Student: The target is a carrier domain-containing protein from Streptomyces sp. CB02959: MNSVEDLCGVIGGKITWGRGEDPQQLTADTPLLEMGLLDSLAIMEIISALANEHDVELPDTEVVAANFRTPKALWAVIEGLSAGARK

The starting design is an antibody Fv: VH: QVQLQQSGAELVRPGTSVKISCKASGYTYNLYIFGWVKQRPGHGLEWIGDIDVFLEKANYNEKFKGKATLTADTSSSTAYMQLSSLTSEDSAVYFCATRSLNSLYWGQGTTLTVSS VL: DIQMTQSSSSFSVSLGDRTTITCKASEDINNRLAWFQQKPGNAPRLLISGASNLQTGVPSRFSGSGSGKDYTLSITSLQTEDVATYYCQQYYDKIYTFGGGTKLEIK

How does it sit on the target?

Tutor: Every structure and binding verdict here comes from prediction, not measurement. Numbering runs sequentially along each chain. Heavy L31, I33 and L101 gather around the target helix spanning S40 to E45, and heavy D52 hydrogen-bonds to target S40. Heavy F54 rests on a neighbouring hydrophobic patch, heavy L55 meets target L33 and D39, and light Y92 reaches R19 in a target loop.

Student: Light D93 has no steady target contact. If we make light D93S, do we lose affinity?

Tutor: No, predicted affinity is kept. Serine finds no lasting partner either, so the charge seems dispensable here. The start remains the working design.

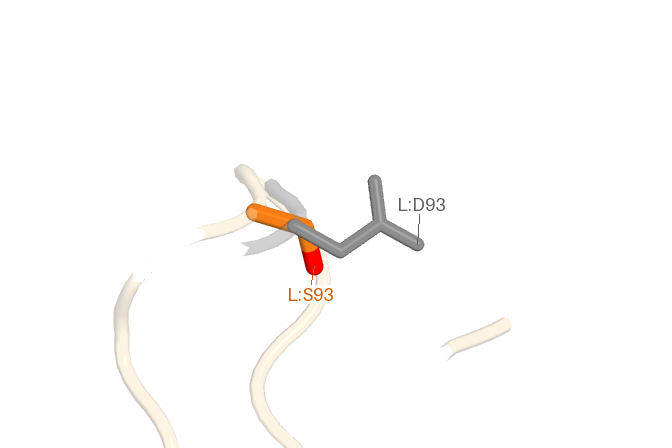
Light D93S, with the old side chain gray and the new orange; target residues, blue in close-ups, are too distant to appear. Each close-up shows one of several predicted models, with close polar atoms joined by dashes; the text follows the consensus of the predictions, so the two can differ.

Student: Heavy F54 lies against target I43, V63, V64 and A65. Is heavy F54R enhancing, neutral or detrimental?

Tutor: Strongly detrimental, by prediction, and no reliable bound arrangement emerges. That nonpolar patch probably cannot repay the cost of stripping water from a charged arginine.

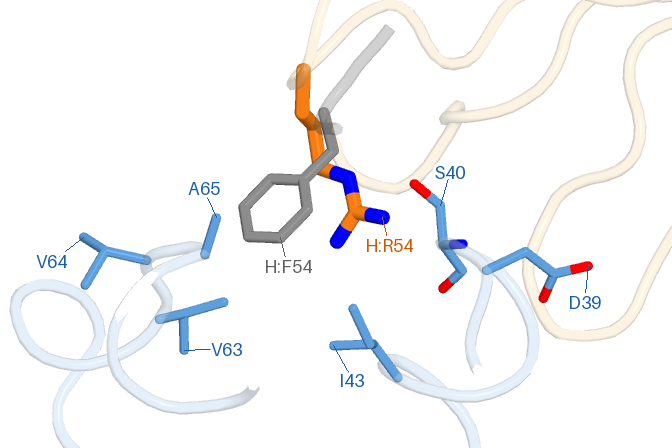
Heavy F54R, overlaid on the earlier pose by target I43, V63, V64 and A65.

Student: Is heavy L31M/F54R/L55N/R99I a downgrade? Besides the F54 contacts, heavy L31 touches target S40, I43 and M44, heavy L55 touches L33 and D39, and heavy R99 grazes L41.

Tutor: Yes, a large predicted downgrade, with no trustworthy placement. Heavy F54R alone is similarly damaging, so we cannot judge the other three changes from this.

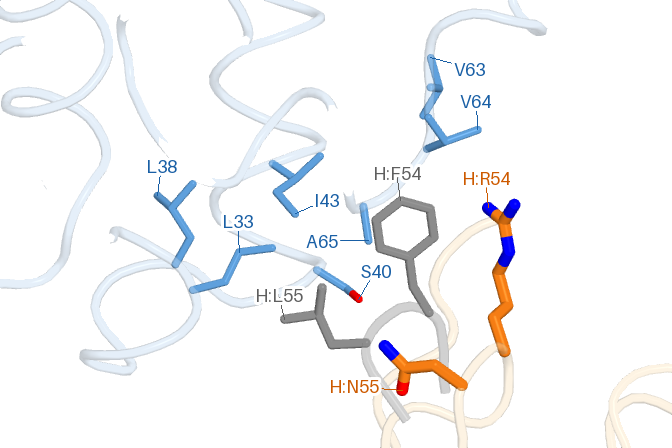
Heavy F54R/L55N, overlaid on the earlier pose near target L33, L38, I43 and V64.

Student: If we make only heavy L31N, replacing the leucine on target S40, I43 and M44, do we lose affinity?

Tutor: Yes, predicted affinity falls sharply, and the binder's position becomes uncertain. Asparagine is close to leucine in size but polar, which likely suits the target's isoleucine and methionine poorly.

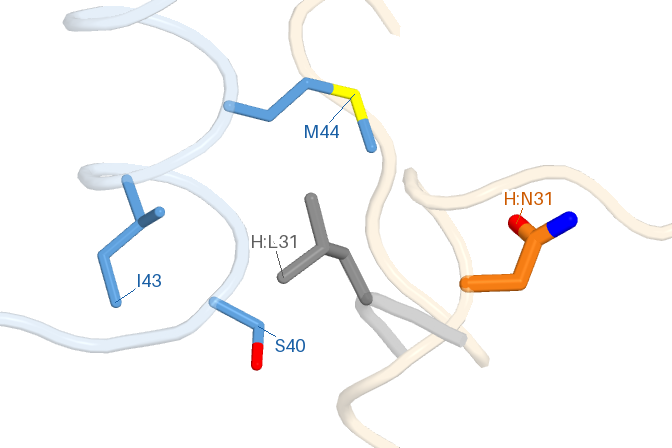
Heavy L31N, overlaid on the earlier pose beside target S40, I43 and M44.

Student: How would you classify heavy F54W, at the ring covering target I43, V63, V64 and A65?

Tutor: Detrimental to modelled affinity, though less so than arginine. Tryptophan keeps target I43, V64 and A65 but loses V63. Being aromatic is apparently not enough, and the larger ring may fit this patch less snugly.

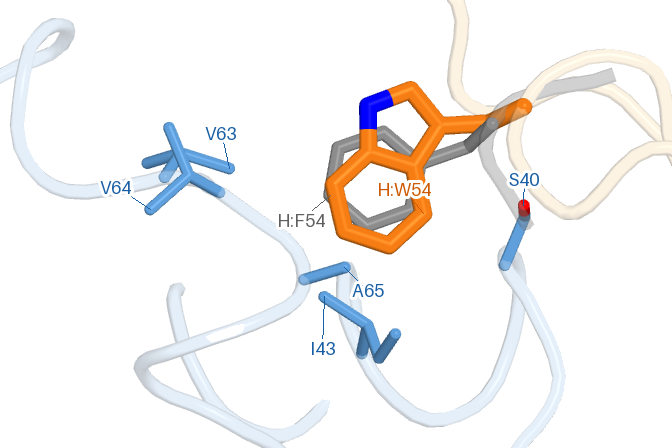
Heavy F54W with target S40, I43, V63, V64 and A65.

Student: Consider heavy F54P/L101F with light R32L/Y92E. Heavy F54 covers that patch, heavy L101 touches target M44 and E45, light Y92 touches target R19, and light R32 has no regular partner. Is this a downgrade?

Tutor: Yes, a severe one in the prediction, leaving no dependable contacts to read. Losing the heavy F54 ring is a plausible cause, but four simultaneous changes prevent assigning blame.

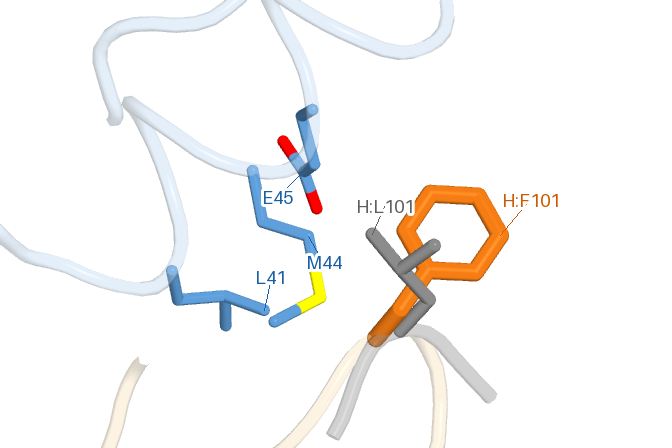
Heavy L101F, overlaid on the earlier pose near target L41, M44 and E45.

Student: Light Y92 leans on target R19. Does light Y92W cost us affinity?

Tutor: No, we gain predicted affinity, and this becomes the working design. Tryptophan touches both G18 and R19 of the target, and its backbone hydrogen-bonds to that of R19. The broader ring may settle against the loop in a way that brings the two backbones together.

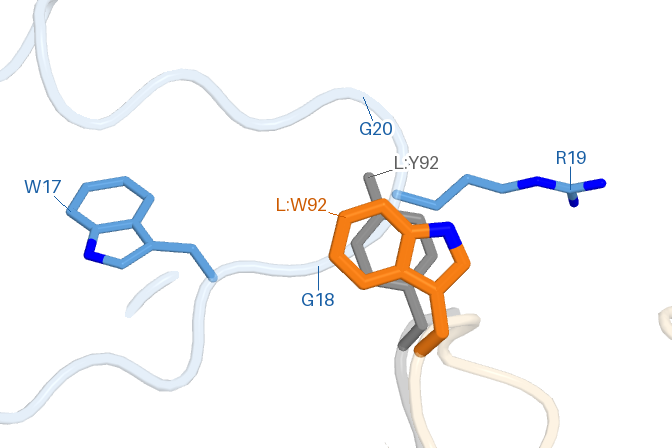
Light Y92W beside target W17, G18, R19 and G20.

Student: In this working design, heavy R99 rests against target L41. Is heavy R99I enhancing, neutral or detrimental?

Tutor: Detrimental, by a large computed margin. Isoleucine hardly reaches L41. Heavy L31 picks up target V63 and heavy L101 picks up L41, but heavy I33 loses target D39, light Y91 loses T16, and light R32 loses a hydrogen bond to the W17 backbone. A short, branched side chain may seat the whole binder differently, even though its chemistry seems to match leucine.

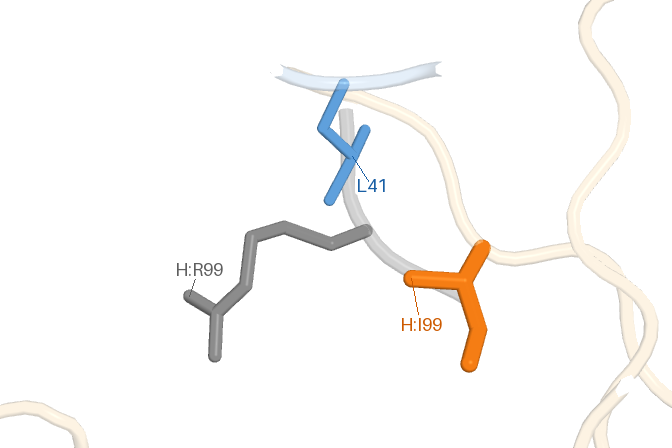
Heavy R99I next to target L41.

Student: Should heavy R99W, replacing the same arginine on target L41, count as a downgrade?

Tutor: Yes, a predicted downgrade, though milder than isoleucine. Tryptophan only brushes L41, and light Y91 again loses target T16. Bulk seems a poor substitute for arginine's flexible chain or its charge.

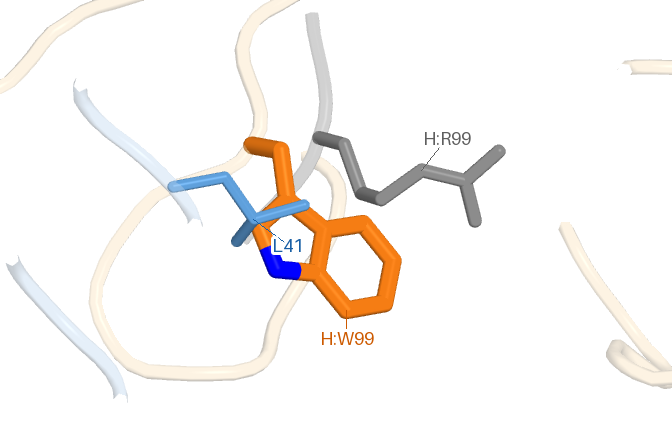
Heavy R99W next to target L41.

Student: Do we lose affinity with heavy L31V/Y32L/F54L plus light W92Q? Heavy L31 now touches target S40 and M44, heavy Y32 grazes S40, heavy F54 covers its patch, and light W92 holds target G18 and R19.

Tutor: Yes, expected affinity falls. Heavy V31 keeps only M44, heavy L32 still grazes S40, and heavy L54 keeps only I43 and V64. Light Q92 has no steady contact, and light R32, Y91 and D93 lose contacts with the target loop. Smaller side chains probably cover too little surface, though their individual costs cannot be separated.

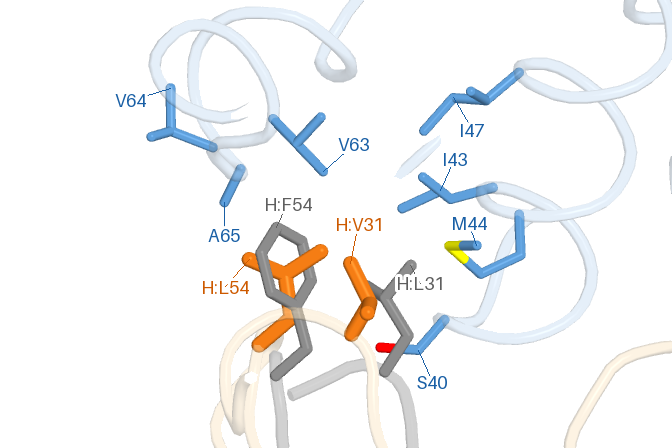
Heavy L31V/F54L with target residues including S40, I43, M44 and V64.

Student: Light K94 forms a salt bridge with target E21 and a hydrogen bond to the target G36 backbone. How would you classify light K94W?

Tutor: Strongly detrimental to predicted binding. Tryptophan merely skims G36, and both polar links disappear. So do the hydrogen bonds from light R32 and W92 to the target loop, and the light Y91 contact with T16. Lysine's charged tip probably helps anchor the light chain in this design.

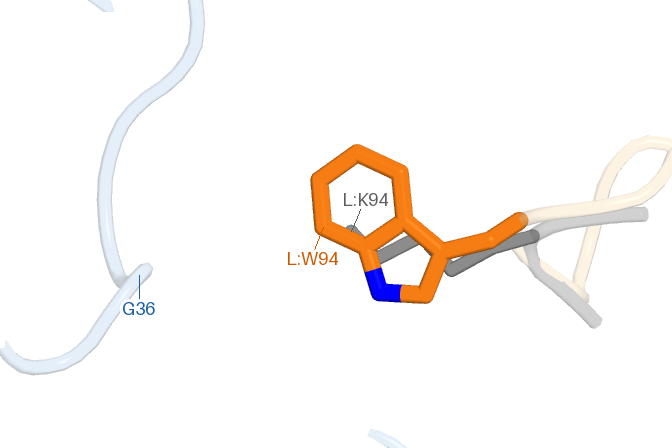
Light K94W near target G36, with the old binder overlaid on the new pose.

Student: Light E27 has a salt bridge with target R19. Is light E27D a step down from the working design?

Tutor: Yes, it is predicted to bind less well. Aspartate keeps the bridge and even packs against R19, but light R32 and W92 lose their hydrogen bonds, and light Y91 leaves target T16. Holding the bridge with a shorter side chain may pull the neighbouring contacts out of line.

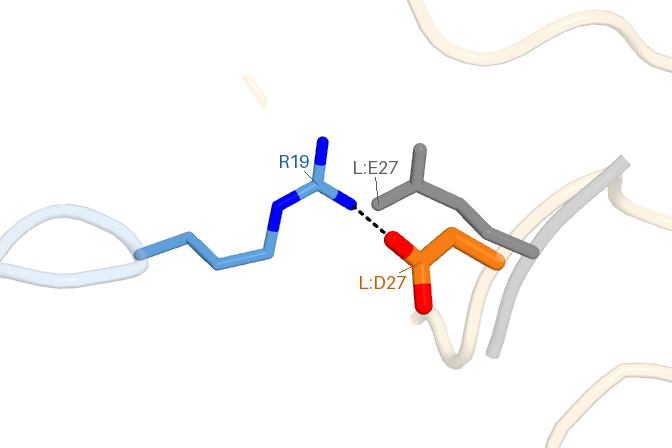
Light E27D near target R19, with the old binder overlaid on the new pose.

Student: Back at heavy F54, on target I43, V63, V64 and A65, do we lose affinity with F54Q?

Tutor: Yes, computed affinity drops steeply, and no convincing pose is found. Glutamine is uncharged, so charge alone is unlikely to explain the trouble at this position. The patch appears to need a well-fitting nonpolar face.

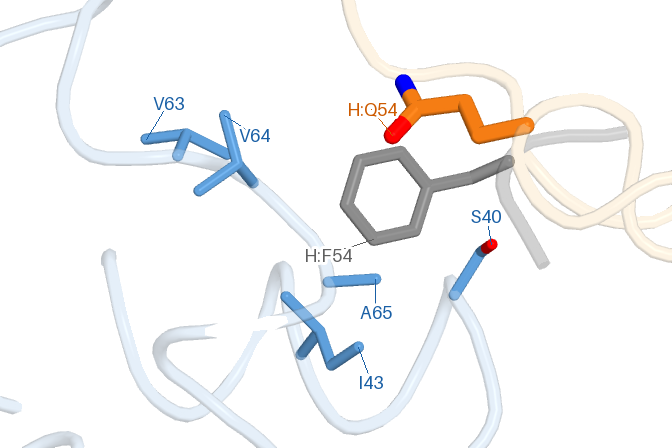
Heavy F54Q, overlaid on the earlier pose by target I43, V63, V64 and A65.

Student: Heavy R99 still lies against target L41. Is heavy R99K enhancing, neutral or detrimental?

Tutor: Enhancing, by prediction, so it joins light Y92W in the working design. Lysine keeps the L41 contact, while heavy Y32 takes over target S40 and M44 from heavy L31. Like arginine, and unlike isoleucine or tryptophan, lysine offers a flexible carbon chain with a positive end. Its smaller tip may fit more easily, but the contacts do not clearly explain the gain.

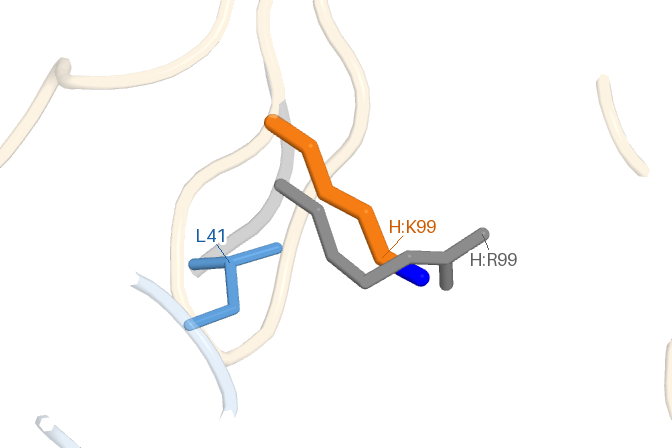
Heavy R99K next to target L41.

Student: Now heavy T28 and L31 lack steady contacts, heavy Y32 touches target S40 and M44, and heavy S100 grazes target L41. Is heavy T28N/L31F/Y32A/S100T a downgrade?

Tutor: No, a predicted upgrade, and all four changes enter the working design. Heavy F31 lies against target S40, M44 and V63, and its backbone hydrogen-bonds to S40. Heavy A32 only brushes S40, heavy T100 grazes L41, and heavy N28 has no lasting partner, while light Y91 loses target T16. Shrinking heavy position 32 may make room for the ring at 31, but no single change can be credited.

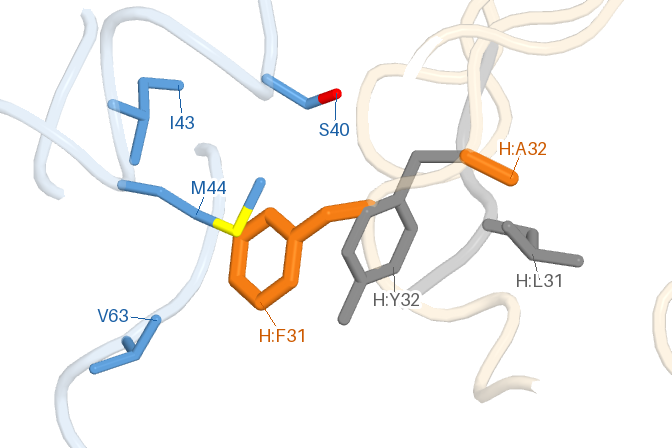
Heavy L31F/Y32A near target S40, I43, M44 and V63, with the old binder overlaid on the new pose.

Student: Light N53 makes no sustained target contact. If we make light N53T, do we lose affinity?

Tutor: No, modelled affinity is about the same. Threonine does not engage the target either, which probably explains the indifference. The working design keeps asparagine.

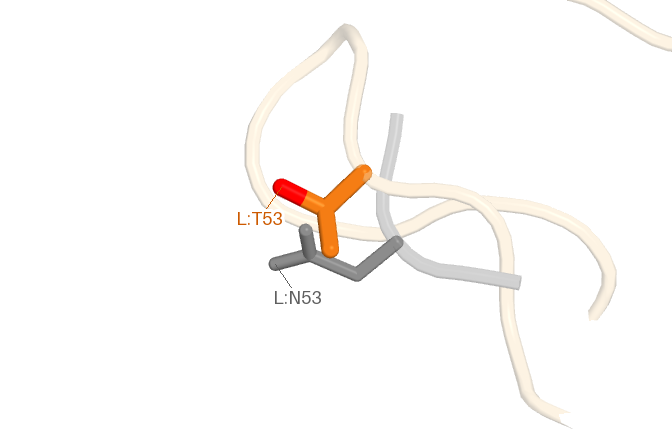
Light N53T, with no target residue near enough to draw.

Student: Which design comes out best overall?

Tutor: The one carrying heavy T28N/L31F/Y32A/R99K/S100T and light Y92W. It has a confidently modelled interface and is predicted to bind far better than the start: VH: QVQLQQSGAELVRPGTSVKISCKASGYNYNFAIFGWVKQRPGHGLEWIGDIDVFLEKANYNEKFKGKATLTADTSSSTAYMQLSSLTSEDSAVYFCATKTLNSLYWGQGTTLTVSS VL: DIQMTQSSSSFSVSLGDRTTITCKASEDINNRLAWFQQKPGNAPRLLISGASNLQTGVPSRFSGSGSGKDYTLSITSLQTEDVATYYCQQYWDKIYTFGGGTKLEIK

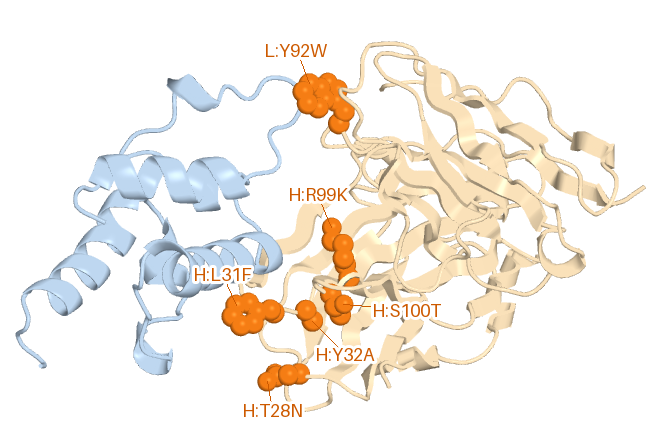
The whole final complex, with the target pale blue, the binder pale orange and side chains that differ from the start as orange spheres.

Student: So what does this target want from a binder?

Tutor: The predictions favor nonpolar cover over target I43, M44 and V63 to A65. Phenylalanine is the best residue tried at heavy 54, and another fits at heavy 31 in a design with alanine at 32. Against target L41, they favor a long, flexible, positive side chain at heavy 99, lysine ahead of arginine. Heavy D52 hydrogen-bonds to target S40, with heavy I33, L55 and L101 packing nearby, though none of those four is tested alone.

At the target loop around R19, they favor tryptophan at light 92 and the reach of glutamate at light 27. In the final design, light D93 also forms a salt bridge with R19, and light R32 hydrogen-bonds to the target W17 backbone. Lysine is preferred to tryptophan at light 94, although it is not among the final design's main contacts.

They disfavor polar residues or tryptophan at heavy 54, asparagine at heavy 31, and isoleucine or tryptophan at heavy 99. Even a conservative change that keeps its own contact can lower predicted affinity, so watch the neighbouring hydrogen bonds too.